# Designing a minibinder against a tetratricopeptide repeat protein

A surface that mixes charged and nonpolar side chains poses a double problem: a binder must cover the greasy parts without stranding the charges beside them. Such a site, built from helices and loops, was the target here, on a tetratricopeptide repeat protein from Pseudomonadota. All structures and binding outcomes below were computed, not measured.

Target sequence: MPTENVIQKSAALRGKGKFDDAIELIERSIHNIDPDTKVIAWLEAFRAAKEKGDQALTRKYAELVASEEPDMPSVQDYL

Starting binder, 91 residues: MLSKKEKEEIKKGLEKLLEVVKKAFNMPKEEQKKEIKKHLLKILDLINKFGSSEEVQKYLSLVRKAYEIGILKGDLDGLIIEIEIIIAALN

Predicted complex (target, then binder):
Amino acid sequence: MPTENVIQKSAALRGKGKFDDAIELIERSIHNIDPDTKVIAWLEAFRAAKEKGDQALTRKYAELVASEEPDMPSVQDYL
Amino acid sequence: MLSKKEKEEIKKGLEKLLEVVKKAFNMPKEEQKKEIKKHLLKILDLINKFGSSEEVQKYLSLVRKAYEIGILKGDLDGLIIEIEIIIAALN
Repeated sequence: MPTENVIQKSAALRGKGKFDDAIELIERSIHNIDPDTKVIAWLEAFRAAKEKGDQALTRKYAELVASEEPDMPSVQDYL
Repeated sequence: MLSKKEKEEIKKGLEKLLEVVKKAFNMPKEEQKKEIKKHLLKILDLINKFGSSEEVQKYLSLVRKAYEIGILKGDLDGLIIEIEIIIAALN
């Protein structure tokens, strides 16, 4: 599945500490990701931004996740 | 690596999701998808809380597969089977 590959690949990059690469992969791929799956992609970008320590990007992606799932526990402290 | 306590937490979340899916058979399709999506996303969020290890990535991949079956394909019977497989792997 192309969408699963992108999100999984981004998660692997995040696991290696390659946060900018993980975020860029999500950003350049988002237009090709199924509308119902975009929230999962944004959640992955959120985690990469958070682990990078980039407060502005963390808030950006927290807001994108919350626009689809307002009750997502992990993003609440960053809205 | 996932601890026994972390695995139990994921298992409890999946057991609640299983109940949600079984009840969803009695809902209109739009409500089914919305309800199941919400709970699946919360499971992904929960597992990600426990890190980015290879074991965590394995369970994230399994739950993403369940998401494809239930949300993208609309196959609730297949979704139940996938949830039960993940629960068994956590035992």

Each variant was made from the current lead, the best design up to that point, and compared with it. Edited residues always belong to the binder, and their contact partners to the target.

## Around the target's Asp36

The first edit, glutamate 15 to lysine, reversed a charge in helix 1 that had no steady contact with the target. Predicted affinity declined. Lys15 found no partner either, and the binder's Lys37 lost its salt bridge to Asp36. Any effect was presumably indirect.

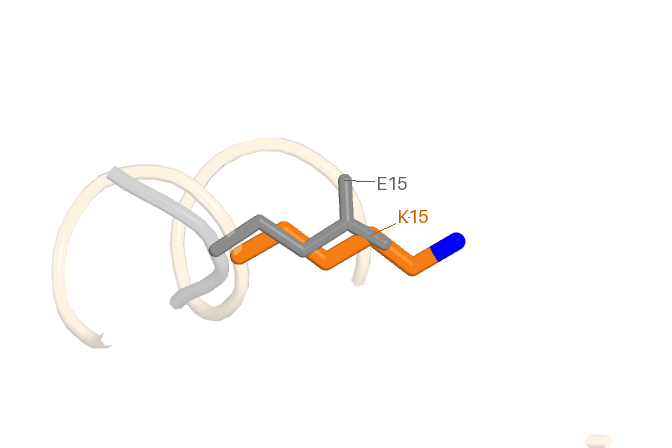
Glutamate 15 to lysine, with no target residue near enough to draw; in close-ups, old side chains are gray, new ones orange and target residues blue. The close-ups each come from a single predicted structure, whose polar contacts are dashed; the discussion ignores those that don't recur across predictions.

Lysine 37 to arginine was paired with serine 52 to arginine. Lys37, in helix 2, formed that bridge to Asp36, while Ser52, in a loop, grazed Arg14 and Gly15. The pair appeared detrimental to predicted binding, and no reliable pose emerged. Arg52 may have been repelled by the target's Arg14, but neither edit was tested alone.

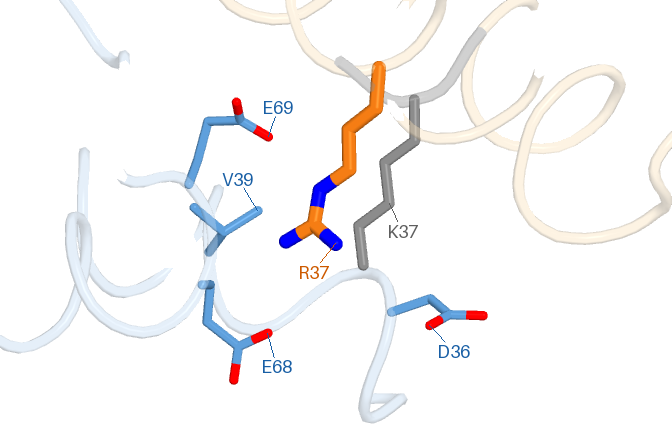
Lysine 37 to arginine, with target Asp36, Val39, Glu68 and Glu69.

Tyrosine 67 to methionine came with leucine 72 to phenylalanine, both in helix 3. Tyr67 hydrogen-bonded to the backbone of Asp36 and packed against Asp36 and Ile40; Leu72 brushed Asp34, Asp36 and Thr37. The predicted outcome was a large loss of affinity, with the pose left uncertain. Methionine lacks tyrosine's ring and hydroxyl, although Phe72 could also have been responsible.

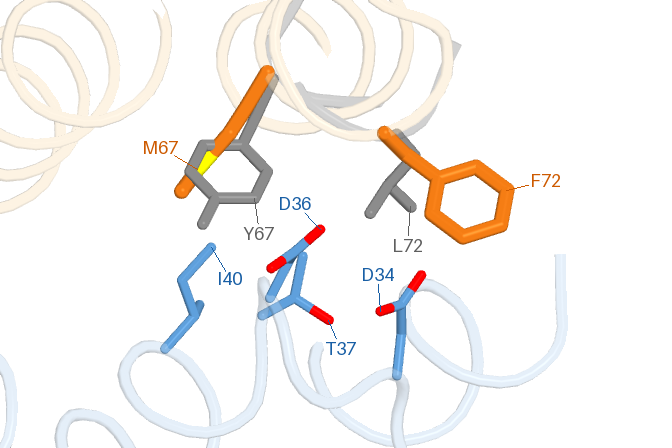
Tyrosine 67 to methionine and leucine 72 to phenylalanine, with target Asp34, Asp36, Thr37 and Ile40.

## The Ile40 patch and its borders

Leucine 44 to isoleucine accompanied serine 61 to alanine. Leu44, in helix 2, rested on Ile40, and Ser61, in helix 3, lay just within reach of Gln8. This variant was predicted to engage the target more strongly and became the current lead. Ile44 still packed against Ile40, while Ala61 had no steady partner. A better nonpolar fit or alanine's preference for helices might have helped, but the contacts did not say which.

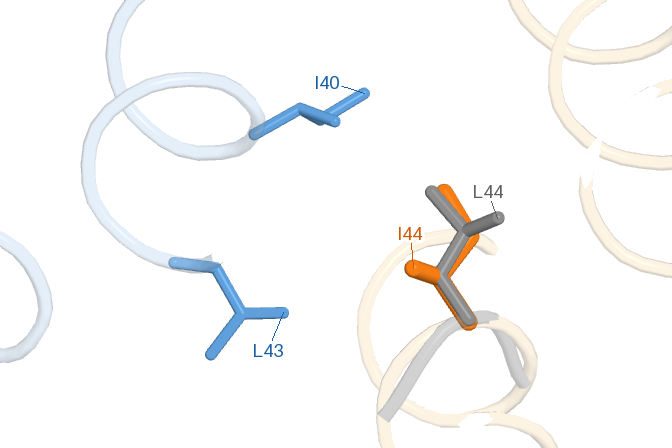
Leucine 44 to isoleucine, with target Ile40 and Leu43.

Leucine 41 to phenylalanine was combined with glutamate 68 to asparagine. Leu41, in helix 2, lay against Val39, Ile40 and Glu69; the binder's Glu68 sat near the like charge of Glu4. Predicted affinity fell far below the current lead's, and the binder had no dependable placement. The ring may have fitted poorly, masking any relief from charge repulsion, but the edits were not separated.

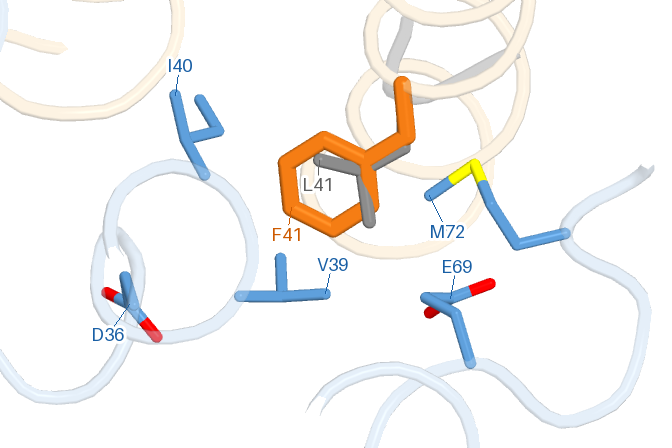
Leucine 41 to phenylalanine, with target Val39, Ile40, Glu69 and Met72.

Asparagine 26 to glycine removed a helix 1 side chain with no lasting target contact. The edit appeared inconsequential for predicted binding and was not kept. Gly26 likewise stayed clear of the target.

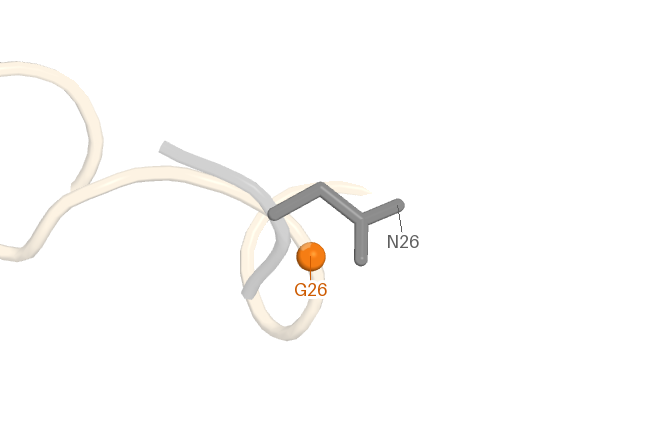
Asparagine 26 to glycine, with no target residue close enough to show.

Asparagine 48 to glutamate was made alongside arginine 64 to aspartate. Asn48, in helix 2, packed against Arg47 and made a backbone hydrogen bond to it; Arg64, in helix 3, leaned on Ile7. The prediction was a large loss of affinity. The binder shifted, with Glu48 bridging to Arg47 and Lys50, and Asp64 bridging to Arg47 but lying near Glu44. The binder's Leu41 and Ile44 left Ile40, and its Tyr67 stopped packing on Asp36. The new ion pairs seemed to come at the expense of central packing.

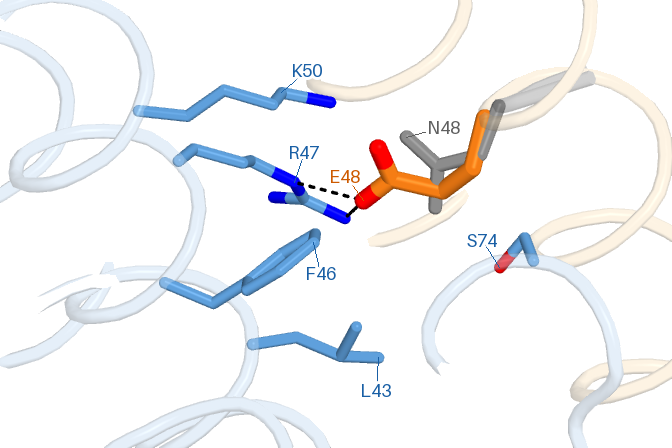
Asparagine 48 to glutamate, with the old binder laid onto the new pose, near target Arg47, Lys50 and Ser74.

Leucine 41 to valine shortened the side chain lying across Val39, Ile40 and Glu69. The variant was predicted to bind far less strongly. Val41 touched Ile40, Glu69 and Met72 but no longer Val39. New salt bridges, from binder Lys42 to Asp71 and binder Asp45 to Arg47, did not compensate. With the phenylalanine variant, this suggested that leucine's particular shape mattered.

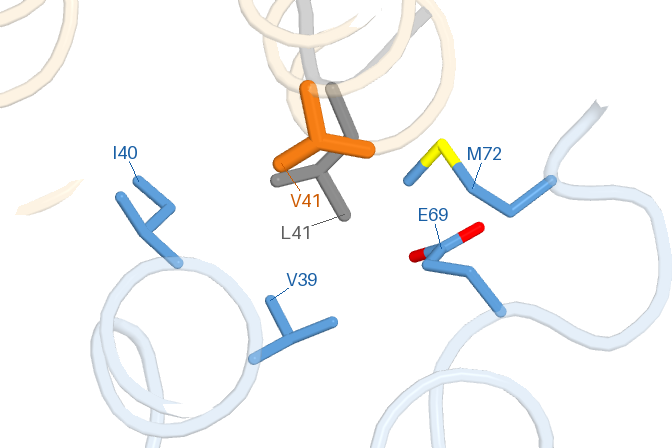
Leucine 41 to valine, with target Val39, Ile40, Glu69 and Met72.

## The target's loops

Aspartate 45 to valine was joined by isoleucine 71 to tyrosine. Asp45, in helix 2, packed against Met72 and Ser74 and hydrogen-bonded to the serine's side chain and backbone; Ile71, in helix 3, rested on Asp36. Predicted affinity dropped steeply, and no pose could be trusted. Valine's side chain cannot accept hydrogen bonds, though tyrosine's bulk may have contributed too.

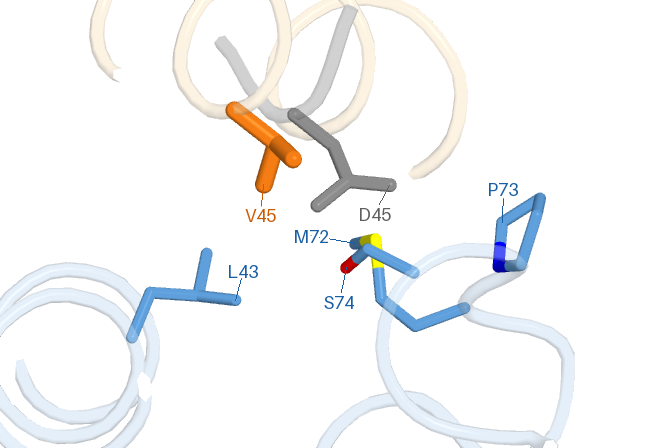
Aspartate 45 to valine, with target Leu43, Met72, Pro73 and Ser74.

Lysine 42 to tyrosine was tried with leucine 72 to arginine. Lys42, in helix 2, skimmed Asp71 and Pro73, and Leu72 now packed against Asp34. The pair appeared harmful to predicted binding. Tyr42 made no steady contact, and Arg72 lay on Asp34 without forming a salt bridge. Despite some gains elsewhere, the binder's Lys37 lost its bridge to Asp36 and its Asp45 stopped packing on Ser74, possibly explaining the decline.

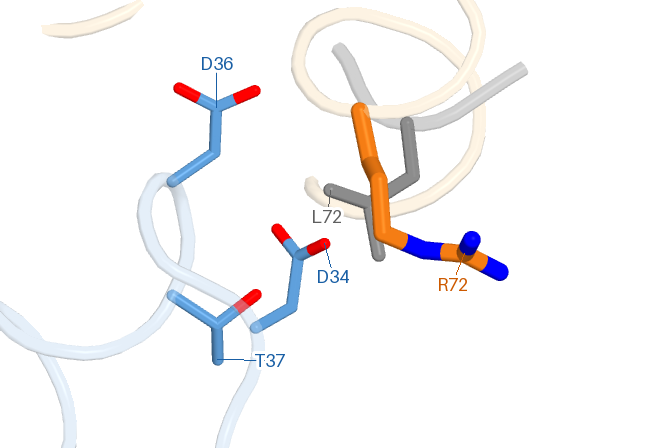
Leucine 72 to arginine, with target Asp34, Asp36 and Thr37.

Leucine 72 to tyrosine replaced the same neighbor of Asp34. The predicted outcome was a large loss of affinity. Tyr72 still packed against Asp34, and the binder's Leu41 added a contact with the target's Met72, so the contacts left the loss unexplained.

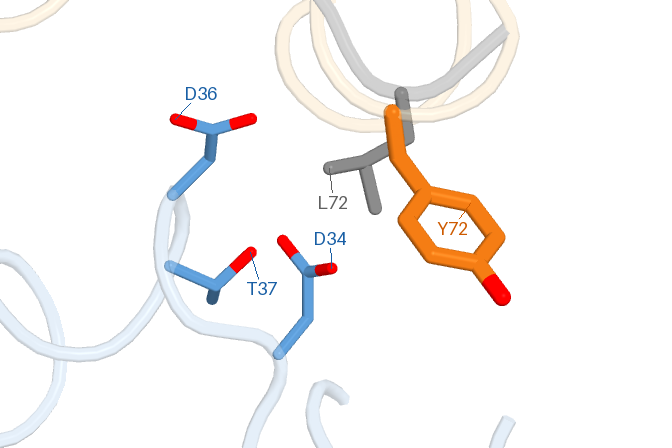
Leucine 72 to tyrosine, with target Asp34, Asp36 and Thr37.

Lysine 42 to phenylalanine altered the side chain at the edge of Asp71 and Pro73. The variant was predicted to engage the target more strongly and became the current lead. Phe42 packed against Glu69, Asp71, Met72 and Pro73, and the binder's Lys38 gained a salt bridge to Asp71. The ring probably covered the nonpolar portions of this acidic loop. Tyrosine had not settled there, whether because of its hydroxyl or the accompanying edit.

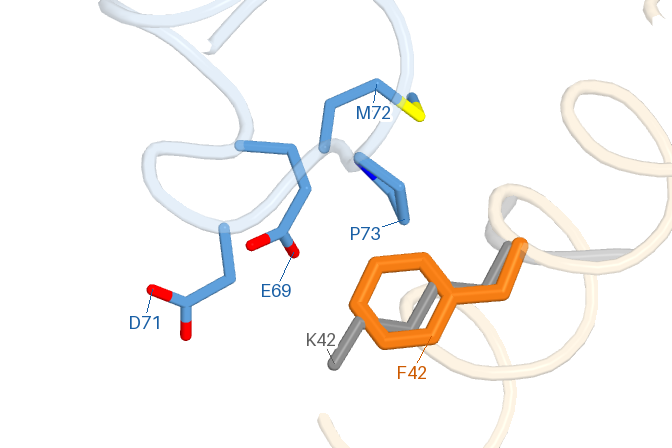
Lysine 42 to phenylalanine, with target Glu69, Asp71, Met72 and Pro73.

Isoleucine 71 to phenylalanine enlarged a side chain resting on Asp36. Predicted affinity declined. Phe71 kept that contact and the binder's Arg64 gained a bridge to Glu4, but its Lys33 and Lys37 both lost their bridges to Asp36. A ring here, as perhaps with the earlier tyrosine, may have crowded the aspartate's partners.

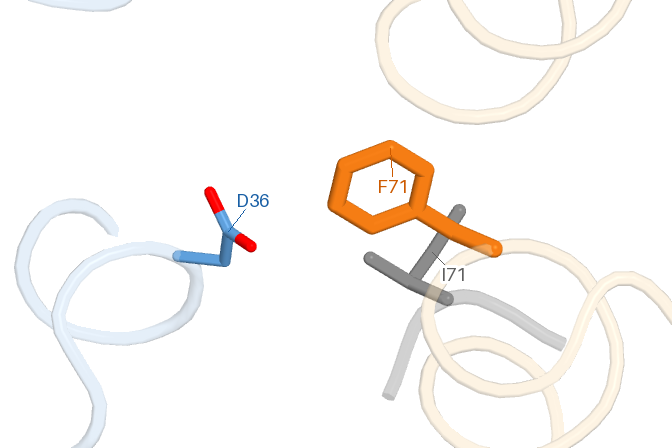
Isoleucine 71 to phenylalanine, with target Asp36.

Leucine 72 to threonine put a small polar residue in place of the one packed on Asp34. The edit appeared detrimental to predicted binding. Thr72 only brushed Asp34 and Thr37, suggesting too little reach. Every variant that replaced Leu72, with larger residues or smaller, had fared worse.

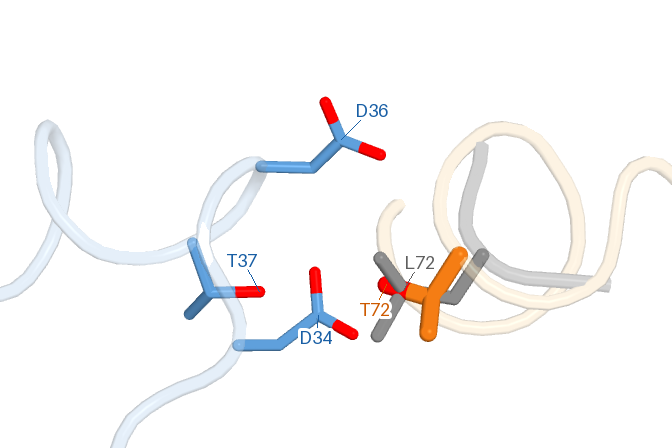
Leucine 72 to threonine, with target Asp34, Asp36 and Thr37.

Aspartate 45 to arginine reversed the charge of Ser74's hydrogen-bonding partner. The prediction was a large loss of affinity, without a well-defined pose. Like valine, arginine could not supply the carboxylate oxygens, which suggested that this spot needed a short hydrogen-bond acceptor.

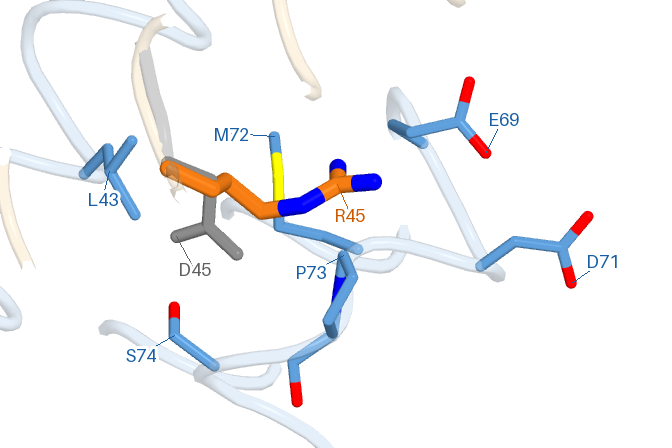
Aspartate 45 to arginine, laid onto the earlier design's pose, near target Met72, Pro73 and Ser74.

## Arg47 and the target's first helix

Asparagine 48 to glycine removed the side chain packed against Arg47. This variant was predicted to bind more strongly and became the current lead. Gly48 scarcely reached Arg47, which now hydrogen-bonded to the backbone of the binder's Ile44. Clearing space may have let the arginine approach the helix, an opening that glutamate would not have offered.

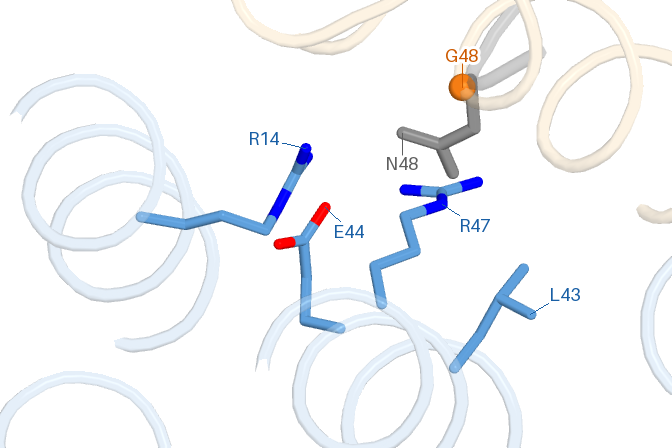
Asparagine 48 to glycine, with target Arg14, Leu43, Glu44 and Arg47.

Leucine 17 to phenylalanine was coupled with arginine 64 to aspartate. Leu17, in helix 1, had no steady target contact; Arg64 by now bridged to Glu4 and packed against Ile7, Gln8 and Ile40. Predicted affinity stayed about level, and neither edit was kept. Phe17 remained out of contact, and Asp64 merely grazed Ile7 and Ile40. Arg64 thus seemed dispensable, hinting that Glu48 had mattered more in the earlier shifted variant, although neither pair isolated an edit.

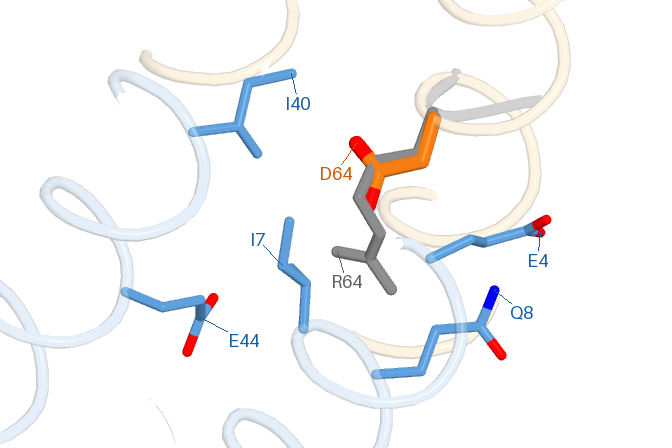
Arginine 64 to aspartate, with target Glu4, Ile7, Gln8 and Ile40.

Glutamine 57 to arginine changed a helix 3 residue that packed against Ala11 and hydrogen-bonded to its backbone. The edit appeared inconsequential for predicted binding and was set aside. Arg57 lost the hydrogen bond but lay across Ala11 and Ala12, perhaps an even trade.

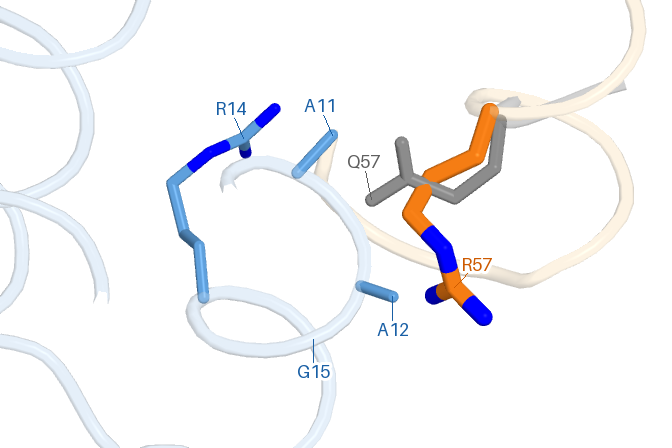
Glutamine 57 to arginine, with target Ala11, Ala12, Arg14 and Gly15.

Alanine 61 to serine restored the original residue at a position only just touching Gln8. No clear change in affinity was predicted, so alanine stayed. Ser61 made the same glancing contact. This pointed to Ile44 as the likelier source of the earlier paired gain, though the background had since changed.

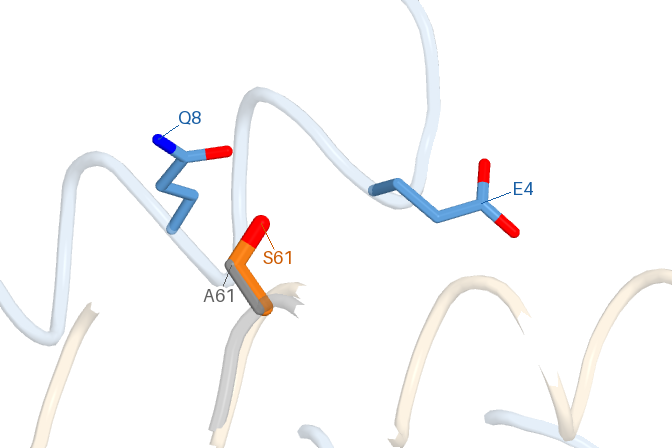
Alanine 61 to serine, with target Glu4 and Gln8.

## The resulting design

The best design carried lysine 42 to phenylalanine, leucine 44 to isoleucine, asparagine 48 to glycine and serine 61 to alanine. It was predicted to bind far better than the starting binder, with a confidently modelled interface.

Final sequence: MLSKKEKEEIKKGLEKLLEVVKKAFNMPKEEQKKEIKKHLLFIIDLIGKFGSSEEVQKYLALVRKAYEIGILKGDLDGLIIEIEIIIAALN

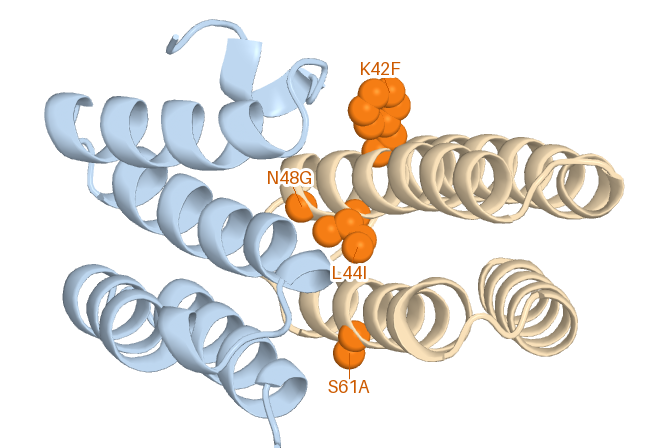
The final complex, with the target pale blue, the binder pale orange and side chains that differ from the start as orange spheres.

## What the target asked of a binder

The predictions favored aliphatic side chains of particular shapes over the target's Val39 and Ile40: leucine at binder position 41 and probably isoleucine at 44. They favored phenylalanine at 42 against the loop from Glu69 to Pro73, aspartate at 45 to accept hydrogen bonds from Ser74, and glycine at 48 to leave room for Arg47.

Around the target's Asp34 and Asp36, the preferred arrangement kept the binder's Lys33 and Lys37 as salt-bridge partners, Tyr67 for packing and a backbone hydrogen bond, and medium-sized aliphatic residues at 71 and 72. Binder positions 57, 61 and perhaps 64 were more tolerant.

The predictions argued against rings at binder positions 71 and 72, shortening Leu41 or Leu72, giving up the carboxylate at 45, and gaining salt bridges at the cost of packing on the target's Ile40.